# Designing a minibinder against a bacterial DUF433 protein

A helical tyrosine marks the site on this bacterial DUF433 domain-containing protein, lying between a loop and a stretch of largely hydrophobic helical surface. A 94-residue minibinder covers the site, mainly with its third and fourth helices. All structures and binding effects here are computed predictions, not measurements.

Target sequence: MEKISNKEDFIEYYKQVVTIDPETMSGTPVFPNSRVPIQALFDYLETESALKEFREDFPGVSKEKILEVLNLSSYLIHHAEELLNENPS

Starting binder: MNKYEKAVKMFSEYFSPEEIKEFKRKIEEIKKVEEKDPKKGARKLKFLIAKMSLFAIAKVFAKNGEGGEEFALEVYEKSIDLLMEVIKESKKRQ

The two are predicted to dock like this:
Amino acid sequence: MEKISNKEDFIEYYKQVVTIDPETMSGTPVFPNSRVPIQALFDYLETESALKEFREDFPGVSKEKILEVLNLSSYLIHHAEELLNENPS
Amino acid sequence: MNKYEKAVKMFSEYFSPEEIKEFKRKIEEIKKVEEKDPKKGARKLKFLIAKMSLFAIAKVFAKNGEGGEEFALEVYEKSIDLLMEVIKESKKRQ
């Protein structure tokens, strides 16, 4: 999805980017068509491991899918900033 | 309630006590960063909240399946409100 315009678009994009199956891995969110937890990406990023190391350890997860997950988090921050700029108090 | 307490209260609705204990630990680290570098601390808090919001949505879908969409929209709305408060406070310090 190239553009998110509202909360419904965000949730629709989330569902394309993150797979959650309550009956597998106790509902742990994973990259699509994989068993790689989304948490693993954030663990690598938070421990000064480079994105390169994550990609080497989990080659089945494409760069595009990694960027899509990162875009989810950045969108939330960016949208909050946009709303404050439209109605500064 | 301050921004840190609001964040803990919100995410307590979705996460286990053990997960919230770890979240609180990360918040304490961020508070220390914010004391020395308010801009950096605010940035770290925004990203932590955004990350937790993604996992709160996952908890909602794991619990409710397809019925989780309405609850996921609620997480989104609460997350935006919380992020707006954090950003607004960081601008006052500048």

Target residues take three-letter names, so that tyrosine is Tyr14, while binder residues are spelled out, as in leucine 54. Each round makes its substitutions in the parent sequence, the best design so far, and they are kept only where stated.

## Round 1: alanine 58 to arginine, lysine 88 to glutamate

Alanine 58, in helix 3, rests on loop residues Ile20 and Pro29 and hydrogen-bonds through its backbone to Tyr14. Lysine 88, in helix 4, grazes Leu84 and Ser89. In silico, the variant's affinity falls far below the parent's.

The arginine hydrogen-bonds to the backbone of Thr19, Asp21 and Thr24, and the glutamate meets Leu84. The new bonds may not repay crowding a large charged group against the loop.

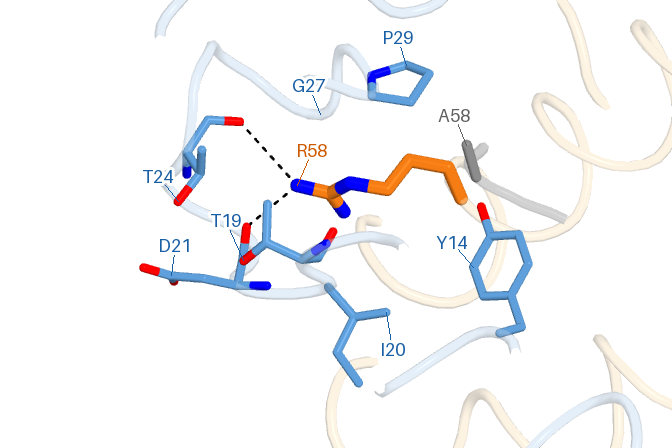
Alanine 58 to arginine near Tyr14, Ile20 and Pro29, with the old side chain gray, the new one orange and target residues blue. Throughout, dashed lines are the polar contacts of just the one model drawn; the discussion ignores those that don't recur across predictions.

## Round 2: isoleucine 57 to histidine, tyrosine 76 to leucine

Isoleucine 57 leans on Tyr14, while tyrosine 76, in helix 4, spans Lys7, Phe10, Tyr75, Leu76 and His79. The thing to know about this pair is that it weakens the predicted interaction.

The histidine adds Phe10, but the leucine keeps only Lys7 and Phe10. Losing the ring's reach could be responsible, as could burying a polar histidine.

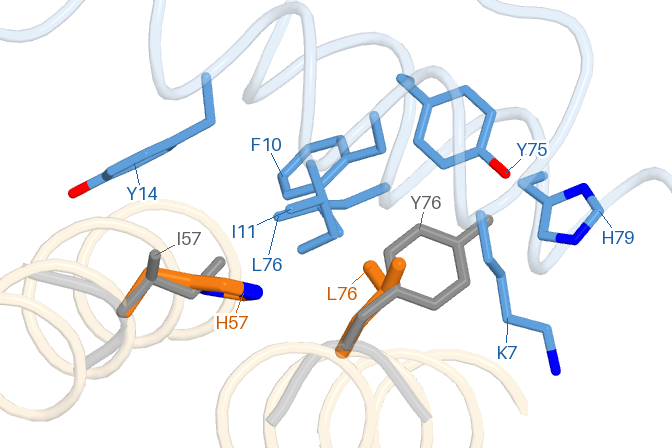
Isoleucine 57 to histidine and tyrosine 76 to leucine, with Phe10, Tyr14 and Tyr75.

## Round 3: leucine 54 to phenylalanine, isoleucine 80 to arginine

Leucine 54 nestles among Tyr14, Phe42, Leu72 and Ser73, and isoleucine 80 touches Leu76 and His79. Predicted affinity class: compromised.

The phenylalanine reaches Val18, Ile38 and Val69 but leaves Phe42 and Ser73, while the arginine shifts to Ala80 and Leu83. The ring may be too bulky, and the charge is an unlikely match for nonpolar neighbors.

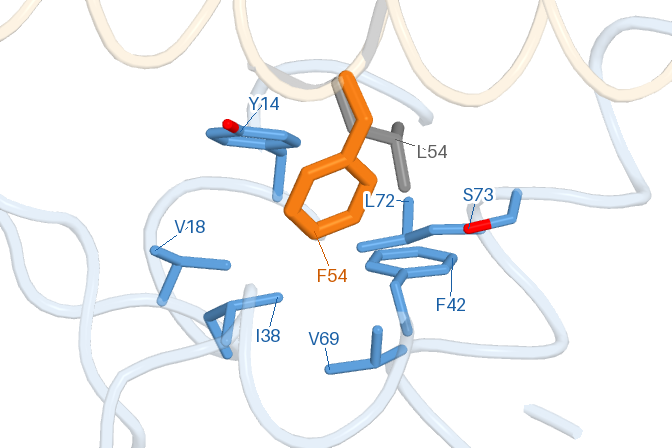
Leucine 54 to phenylalanine among Tyr14, Val18, Phe42 and Leu72.

## Round 4: phenylalanine 55 to leucine, alanine 58 to glycine

Phenylalanine 55 covers Pro29, Ile38, Gln39 and Phe42, next to alanine 58 on Ile20 and Pro29. Under these substitutions, the interface is predicted to become stronger, and the variant becomes the parent.

The leucine keeps Ile38 and Gln39, and the glycine only its backbone bond to Tyr14. Elsewhere, phenylalanine 47 moves from Ile77 to Phe42, and lysine 51 gains a salt bridge with Asp43. Less bulk near the loop may let helix 3 settle better, though neither substitution can be credited separately.

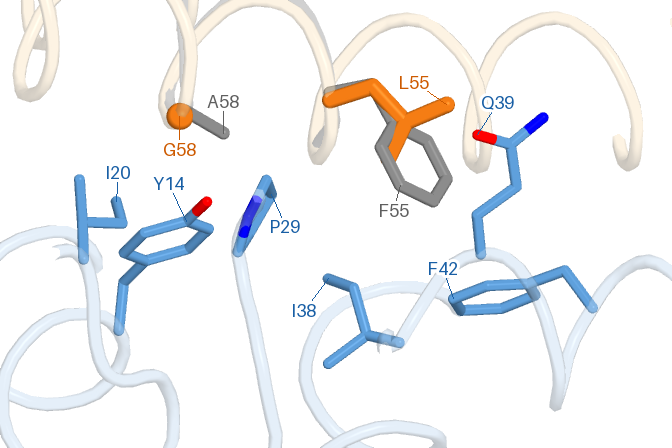
Phenylalanine 55 to leucine and alanine 58 to glycine, near Tyr14, Pro29 and Ile38.

## Round 5: lysine 51 to glutamate, alanine 72 to methionine

Lysine 51 lies on Phe42 and pairs with Asp43 and Glu46, while alanine 72 touches Ile11. Computed affinity declines relative to the parent.

The glutamate puts negative charge beside both acids, so repulsion is a likely cause. The methionine spreads onto Tyr14 and Lys15, apparently displacing phenylalanine 61 from Ile11 and Tyr14.

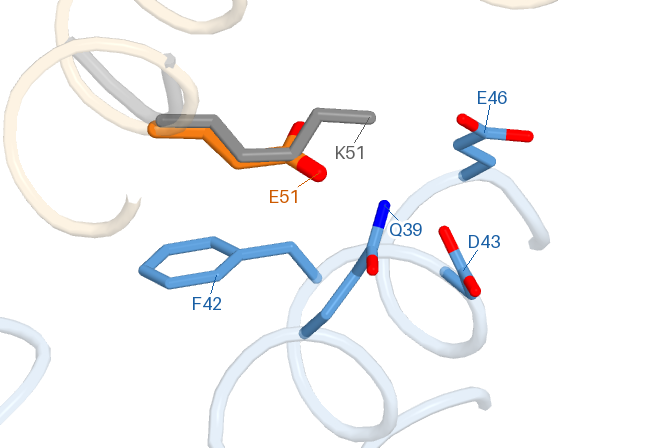
Lysine 51 to glutamate beside Phe42, Asp43 and Glu46.

## Round 6: phenylalanine 61 to tyrosine, leucine 83 to methionine

Phenylalanine 61 contacts Ile11, Tyr14, Lys15 and Ile20, and leucine 83 contacts Leu76 and Ile77. This pair leaves the predicted interaction essentially alone.

The tyrosine retains Lys15 and Ile20, and the methionine trades Leu76 for Ala80. Isoleucine 57 picks up Ile11, perhaps compensating for what the ring gives up.

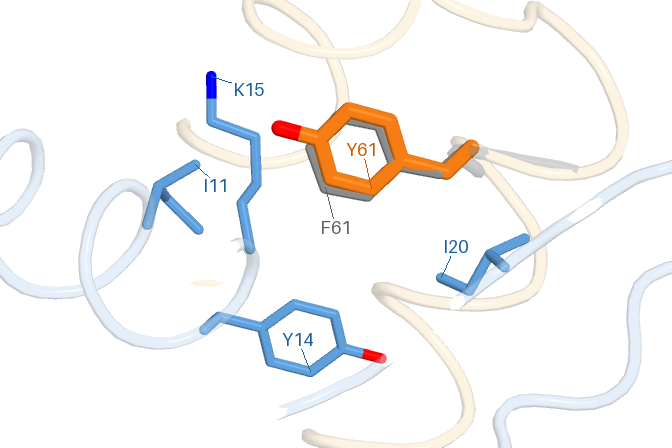
Phenylalanine 61 to tyrosine near Ile11, Tyr14, Lys15 and Ile20.

## Round 7: leucine 54 to alanine, leucine 55 to valine

Leucine 54 fills the pocket beside Tyr14, and leucine 55 touches Ile38 and Gln39. Predicted affinity class: severely compromised.

The alanine keeps the backbone bond to Tyr14, but its side chain reaches only Phe42. The valine holds its contacts and adds Phe42, so an underfilled pocket at 54 seems the likelier problem.

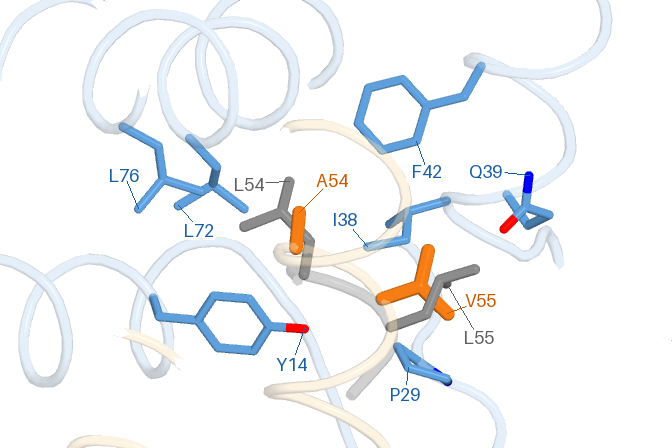
Leucine 54 to alanine and leucine 55 to valine, with Tyr14, Ile38, Phe42 and Leu72.

## Round 8: phenylalanine 47 to isoleucine, leucine 54 to phenylalanine

Phenylalanine 47 lies across Phe42, Leu45 and Glu46, and leucine 54 sits between Tyr14 and Phe42. Under these substitutions, the modelled interface becomes much weaker.

The isoleucine leaves its patch and merely brushes Ile77. The ring at 54 adds Val18, Ile38 and Val69, but alanine 50 loses Ser73 and lysine 51 loses Asp43, suggesting that it props helix 3 away.

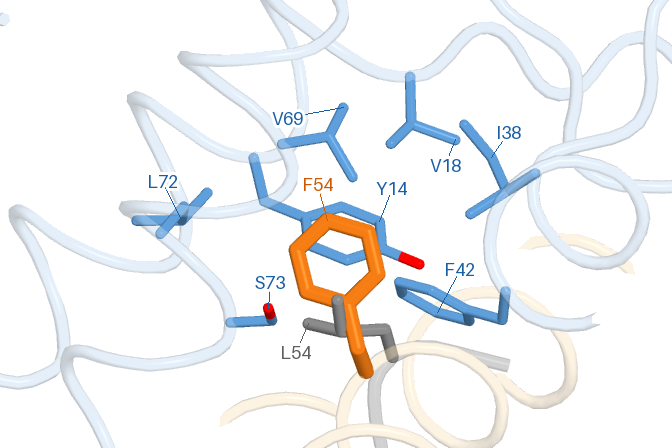
Leucine 54 to phenylalanine amid Tyr14, Ile38, Phe42 and Val69.

## Round 9: phenylalanine 47 to tryptophan, alanine 50 to aspartate

Phenylalanine 47 rests on Phe42, Leu45 and Glu46, and alanine 50 fits against Ser73 and Ile77. In silico, affinity drops steeply from the parent's.

The tryptophan swings over to Ile77, and the aspartate hydrogen-bonds to Ser73. That bond probably cannot offset partly burying a charge and vacating the Phe42 patch.

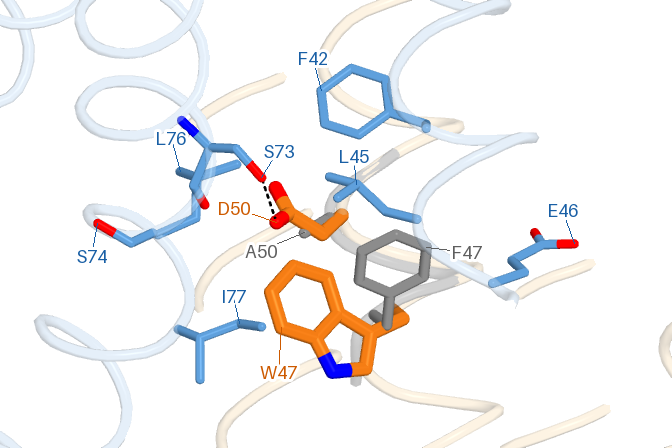
Phenylalanine 47 to tryptophan and alanine 50 to aspartate, near Phe42, Ser73 and Ile77.

## Round 10: alanine 50 to proline, glycine 58 to proline

Both positions lie within helix 3, alanine 50 against Ser73 and Ile77 and glycine 58 bonded to Tyr14. The thing to know here is that the predicted interaction weakens greatly.

Proline 50 keeps the alanine's contacts, while proline 58 touches Ile20 and Pro29 but loses the Tyr14 bond. Proline lacks the amide hydrogen that helical bonding needs, so the pair probably distorts the helix.

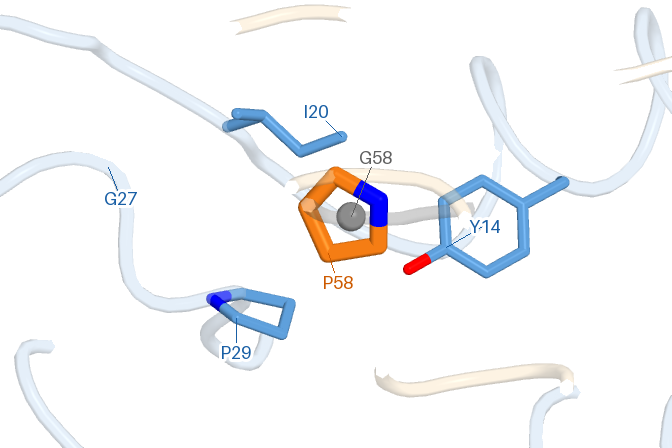
Glycine 58 to proline beside Tyr14, Ile20 and Pro29.

## Round 11: lysine 26 to glutamine, alanine 50 to asparagine

Lysine 26, in helix 2, forms a salt bridge with Glu46, and alanine 50 faces Ser73 and Ile77. Predicted affinity class: compromised.

The glutamine makes no lasting contact. The asparagine hydrogen-bonds to Ser73 and reaches Leu76, but may be too large and polar here. The lost bridge could also explain the decline.

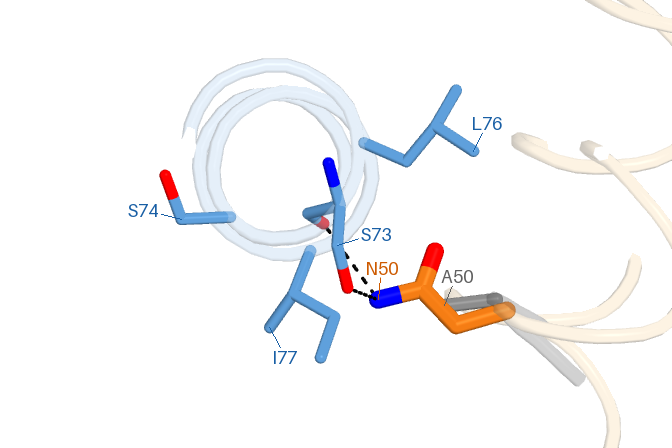
Alanine 50 to asparagine with Ser73, Leu76 and Ile77.

## Round 12: lysine 51 to isoleucine, isoleucine 87 to tryptophan

Lysine 51 bridges to Asp43 and Glu46, while isoleucine 87, late in helix 4, touches Ala80, Glu81 and Leu84. With this pair, the interface is expected to become far weaker.

Isoleucine 51 stays on Phe42 but cannot pair with the acids, and the tryptophan loses Ala80. Lost charge pairing and an oversized ring may both contribute.

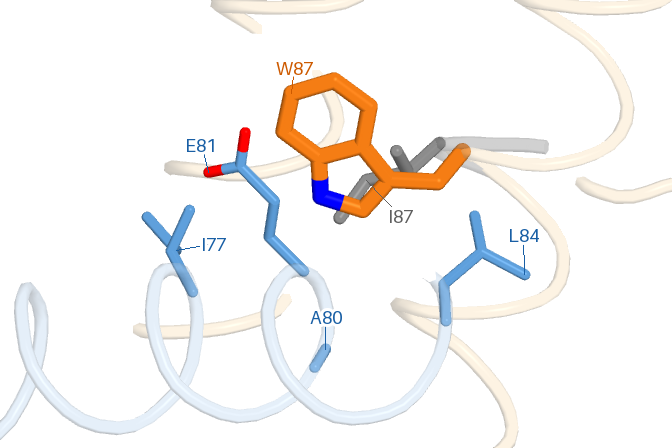
Isoleucine 87 to tryptophan near Ala80, Glu81 and Leu84.

## Round 13: lysine 46 to glutamine, alanine 72 to leucine

Lysine 46 leans on Ile77, and alanine 72 on Ile11. The variant's computed affinity falls below the parent's.

Both contacts survive, but phenylalanine 61 loses Ile11 and Tyr14, and leucine 73 loses Ile11. As with methionine, extra bulk at 72 seems to crowd its neighbors.

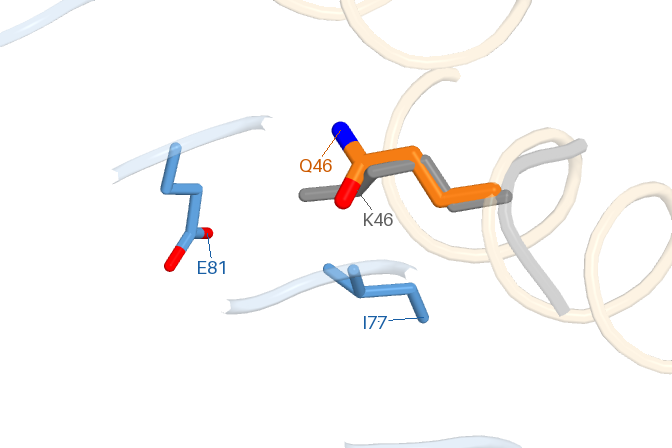
Lysine 46 to glutamine beside Ile77 and Glu81.

## Round 14: leucine 55 to alanine, lysine 91 to arginine

Leucine 55 meets Ile38 and Gln39, while lysine 91 just grazes Asn85. Together, the substitutions weaken the predicted interaction.

The arginine hydrogen-bonds to Asn85, but the alanine loses Ile38, and lysine 51 loses its Glu46 bridge. Position 55 probably needs enough hydrophobic length to reach Ile38.

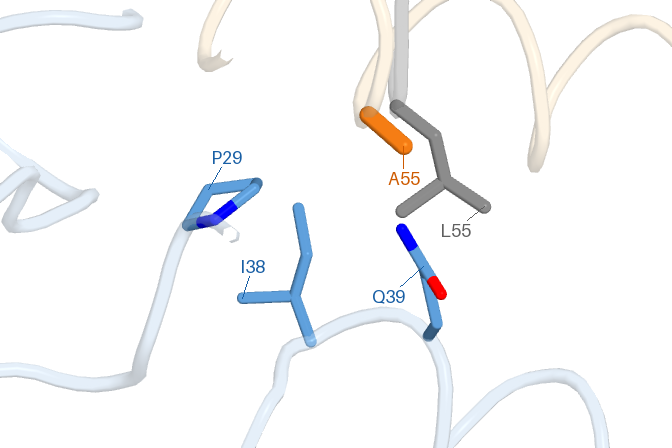
Leucine 55 to alanine near Pro29, Ile38 and Gln39.

## Round 15: lysine 46 to arginine, leucine 54 to tyrosine

Lysine 46 touches Ile77, and leucine 54 occupies the pocket between Tyr14 and Phe42. Predicted affinity class: heavily compromised.

The arginine keeps Ile77. The tyrosine reaches Val18, Ile38 and Val69 while losing Phe42, and alanine 50 again leaves Ser73. The pocket likely resists both the ring's bulk and its polar hydroxyl.

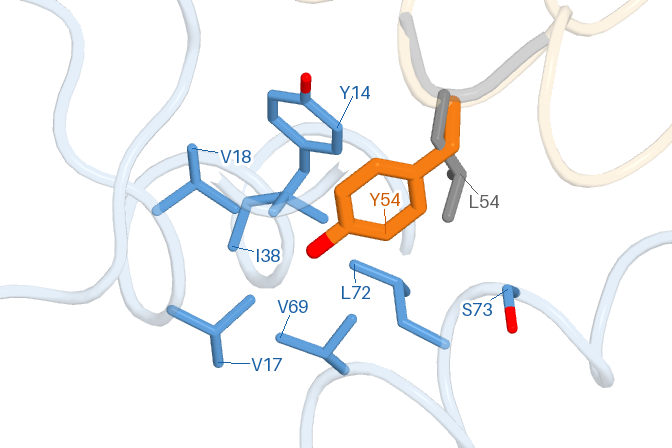
Leucine 54 to tyrosine among Tyr14, Val18, Ile38 and Val69.

## Round 16: tyrosine 76 to phenylalanine, leucine 83 to methionine

Tyrosine 76 lies against Lys7, Phe10, Tyr75, Leu76 and His79, hydrogen-bonding to the last. Leucine 83 touches Leu76 and Ile77. Under these substitutions, the modelled interface becomes stronger, and the variant becomes the parent.

The phenylalanine gives up only His79, the methionine lies on Ile77 and Ala80, and leucine 54 gains Leu76. A ring without a hydroxyl may better suit this largely nonpolar patch. Methionine 83 also appeared in the neutral round 6, which hints at position 76 without isolating it.

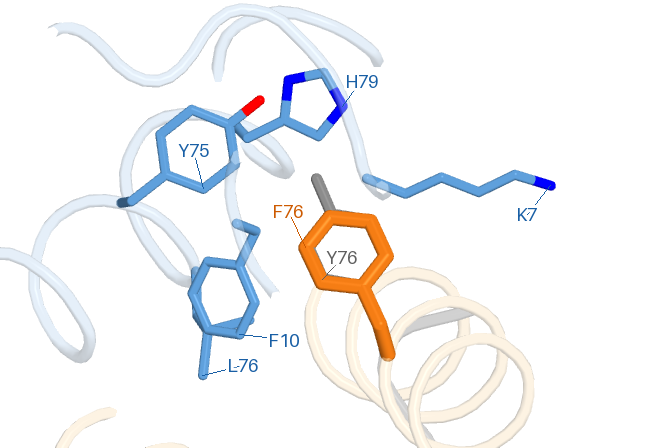
Tyrosine 76 to phenylalanine with Lys7, Phe10, Tyr75, Leu76 and His79.

## Round 17: alanine 42 to leucine, lysine 46 to leucine

Alanine 42 has no stable target contact, while lysine 46 touches Ile77 and, in this parent, pairs with Glu81. In silico, affinity is on par with the parent's.

Leucine 42 also stays clear of the target, and leucine 46 keeps Ile77 without the salt bridge. That bridge comes and goes between models and may contribute little.

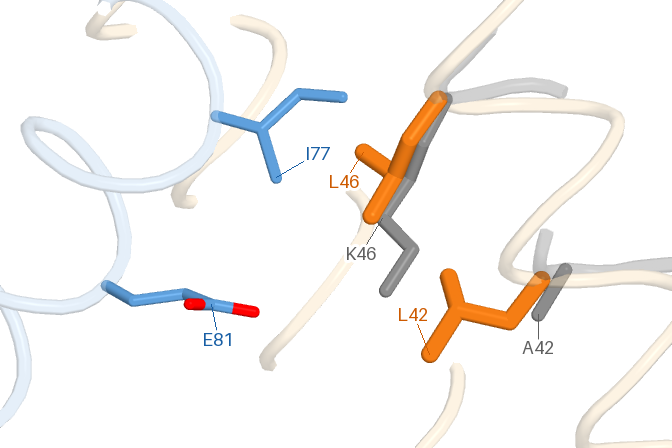
Alanine 42 to leucine and lysine 46 to leucine, with Ile77 and Glu81.

## The final design and what the target wants

The best design comes from round 16, carrying phenylalanine 55 to leucine, alanine 58 to glycine, tyrosine 76 to phenylalanine and leucine 83 to methionine. It is predicted to bind better than the starting binder, with a confidently modelled interface.

Final binder: MNKYEKAVKMFSEYFSPEEIKEFKRKIEEIKKVEEKDPKKGARKLKFLIAKMSLLAIGKVFAKNGEGGEEFALEVFEKSIDLMMEVIKESKKRQ

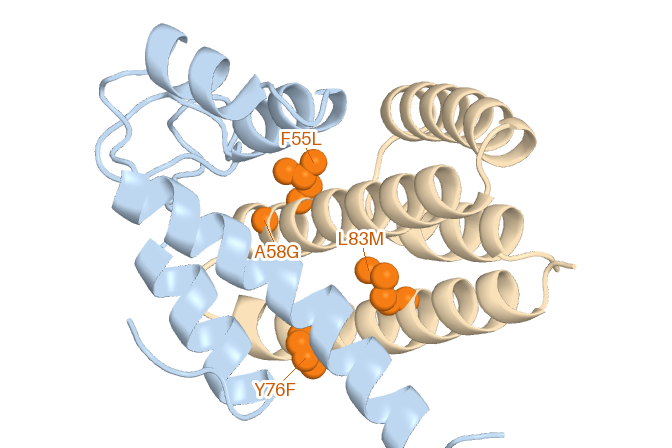
The final complex, with the target pale blue, the binder pale orange and side chains that differ from the start as orange spheres.

Since substitutions came in pairs, preferences at single positions are inferences. Along helix 3, the predictions favor fit over added contacts: leucine at 54 beside Tyr14, leucine at 55 against Ile38, phenylalanine at 47 on Phe42, and small residues at 50 and 58. Lysines at 26 and 51 complement Asp43 and Glu46.

Along helix 4, they favor alanine at 72, phenylalanine at 76, and aliphatic side chains at 80, 83 and 87 over the surface from Leu76 to Leu84. Positions 42, 46 and 61 appear more tolerant.

The predictions argue against rings or alanine at 54, bulk at 58 or 72, polar groups at 50, prolines in helix 3 and removing the positive charge at 51.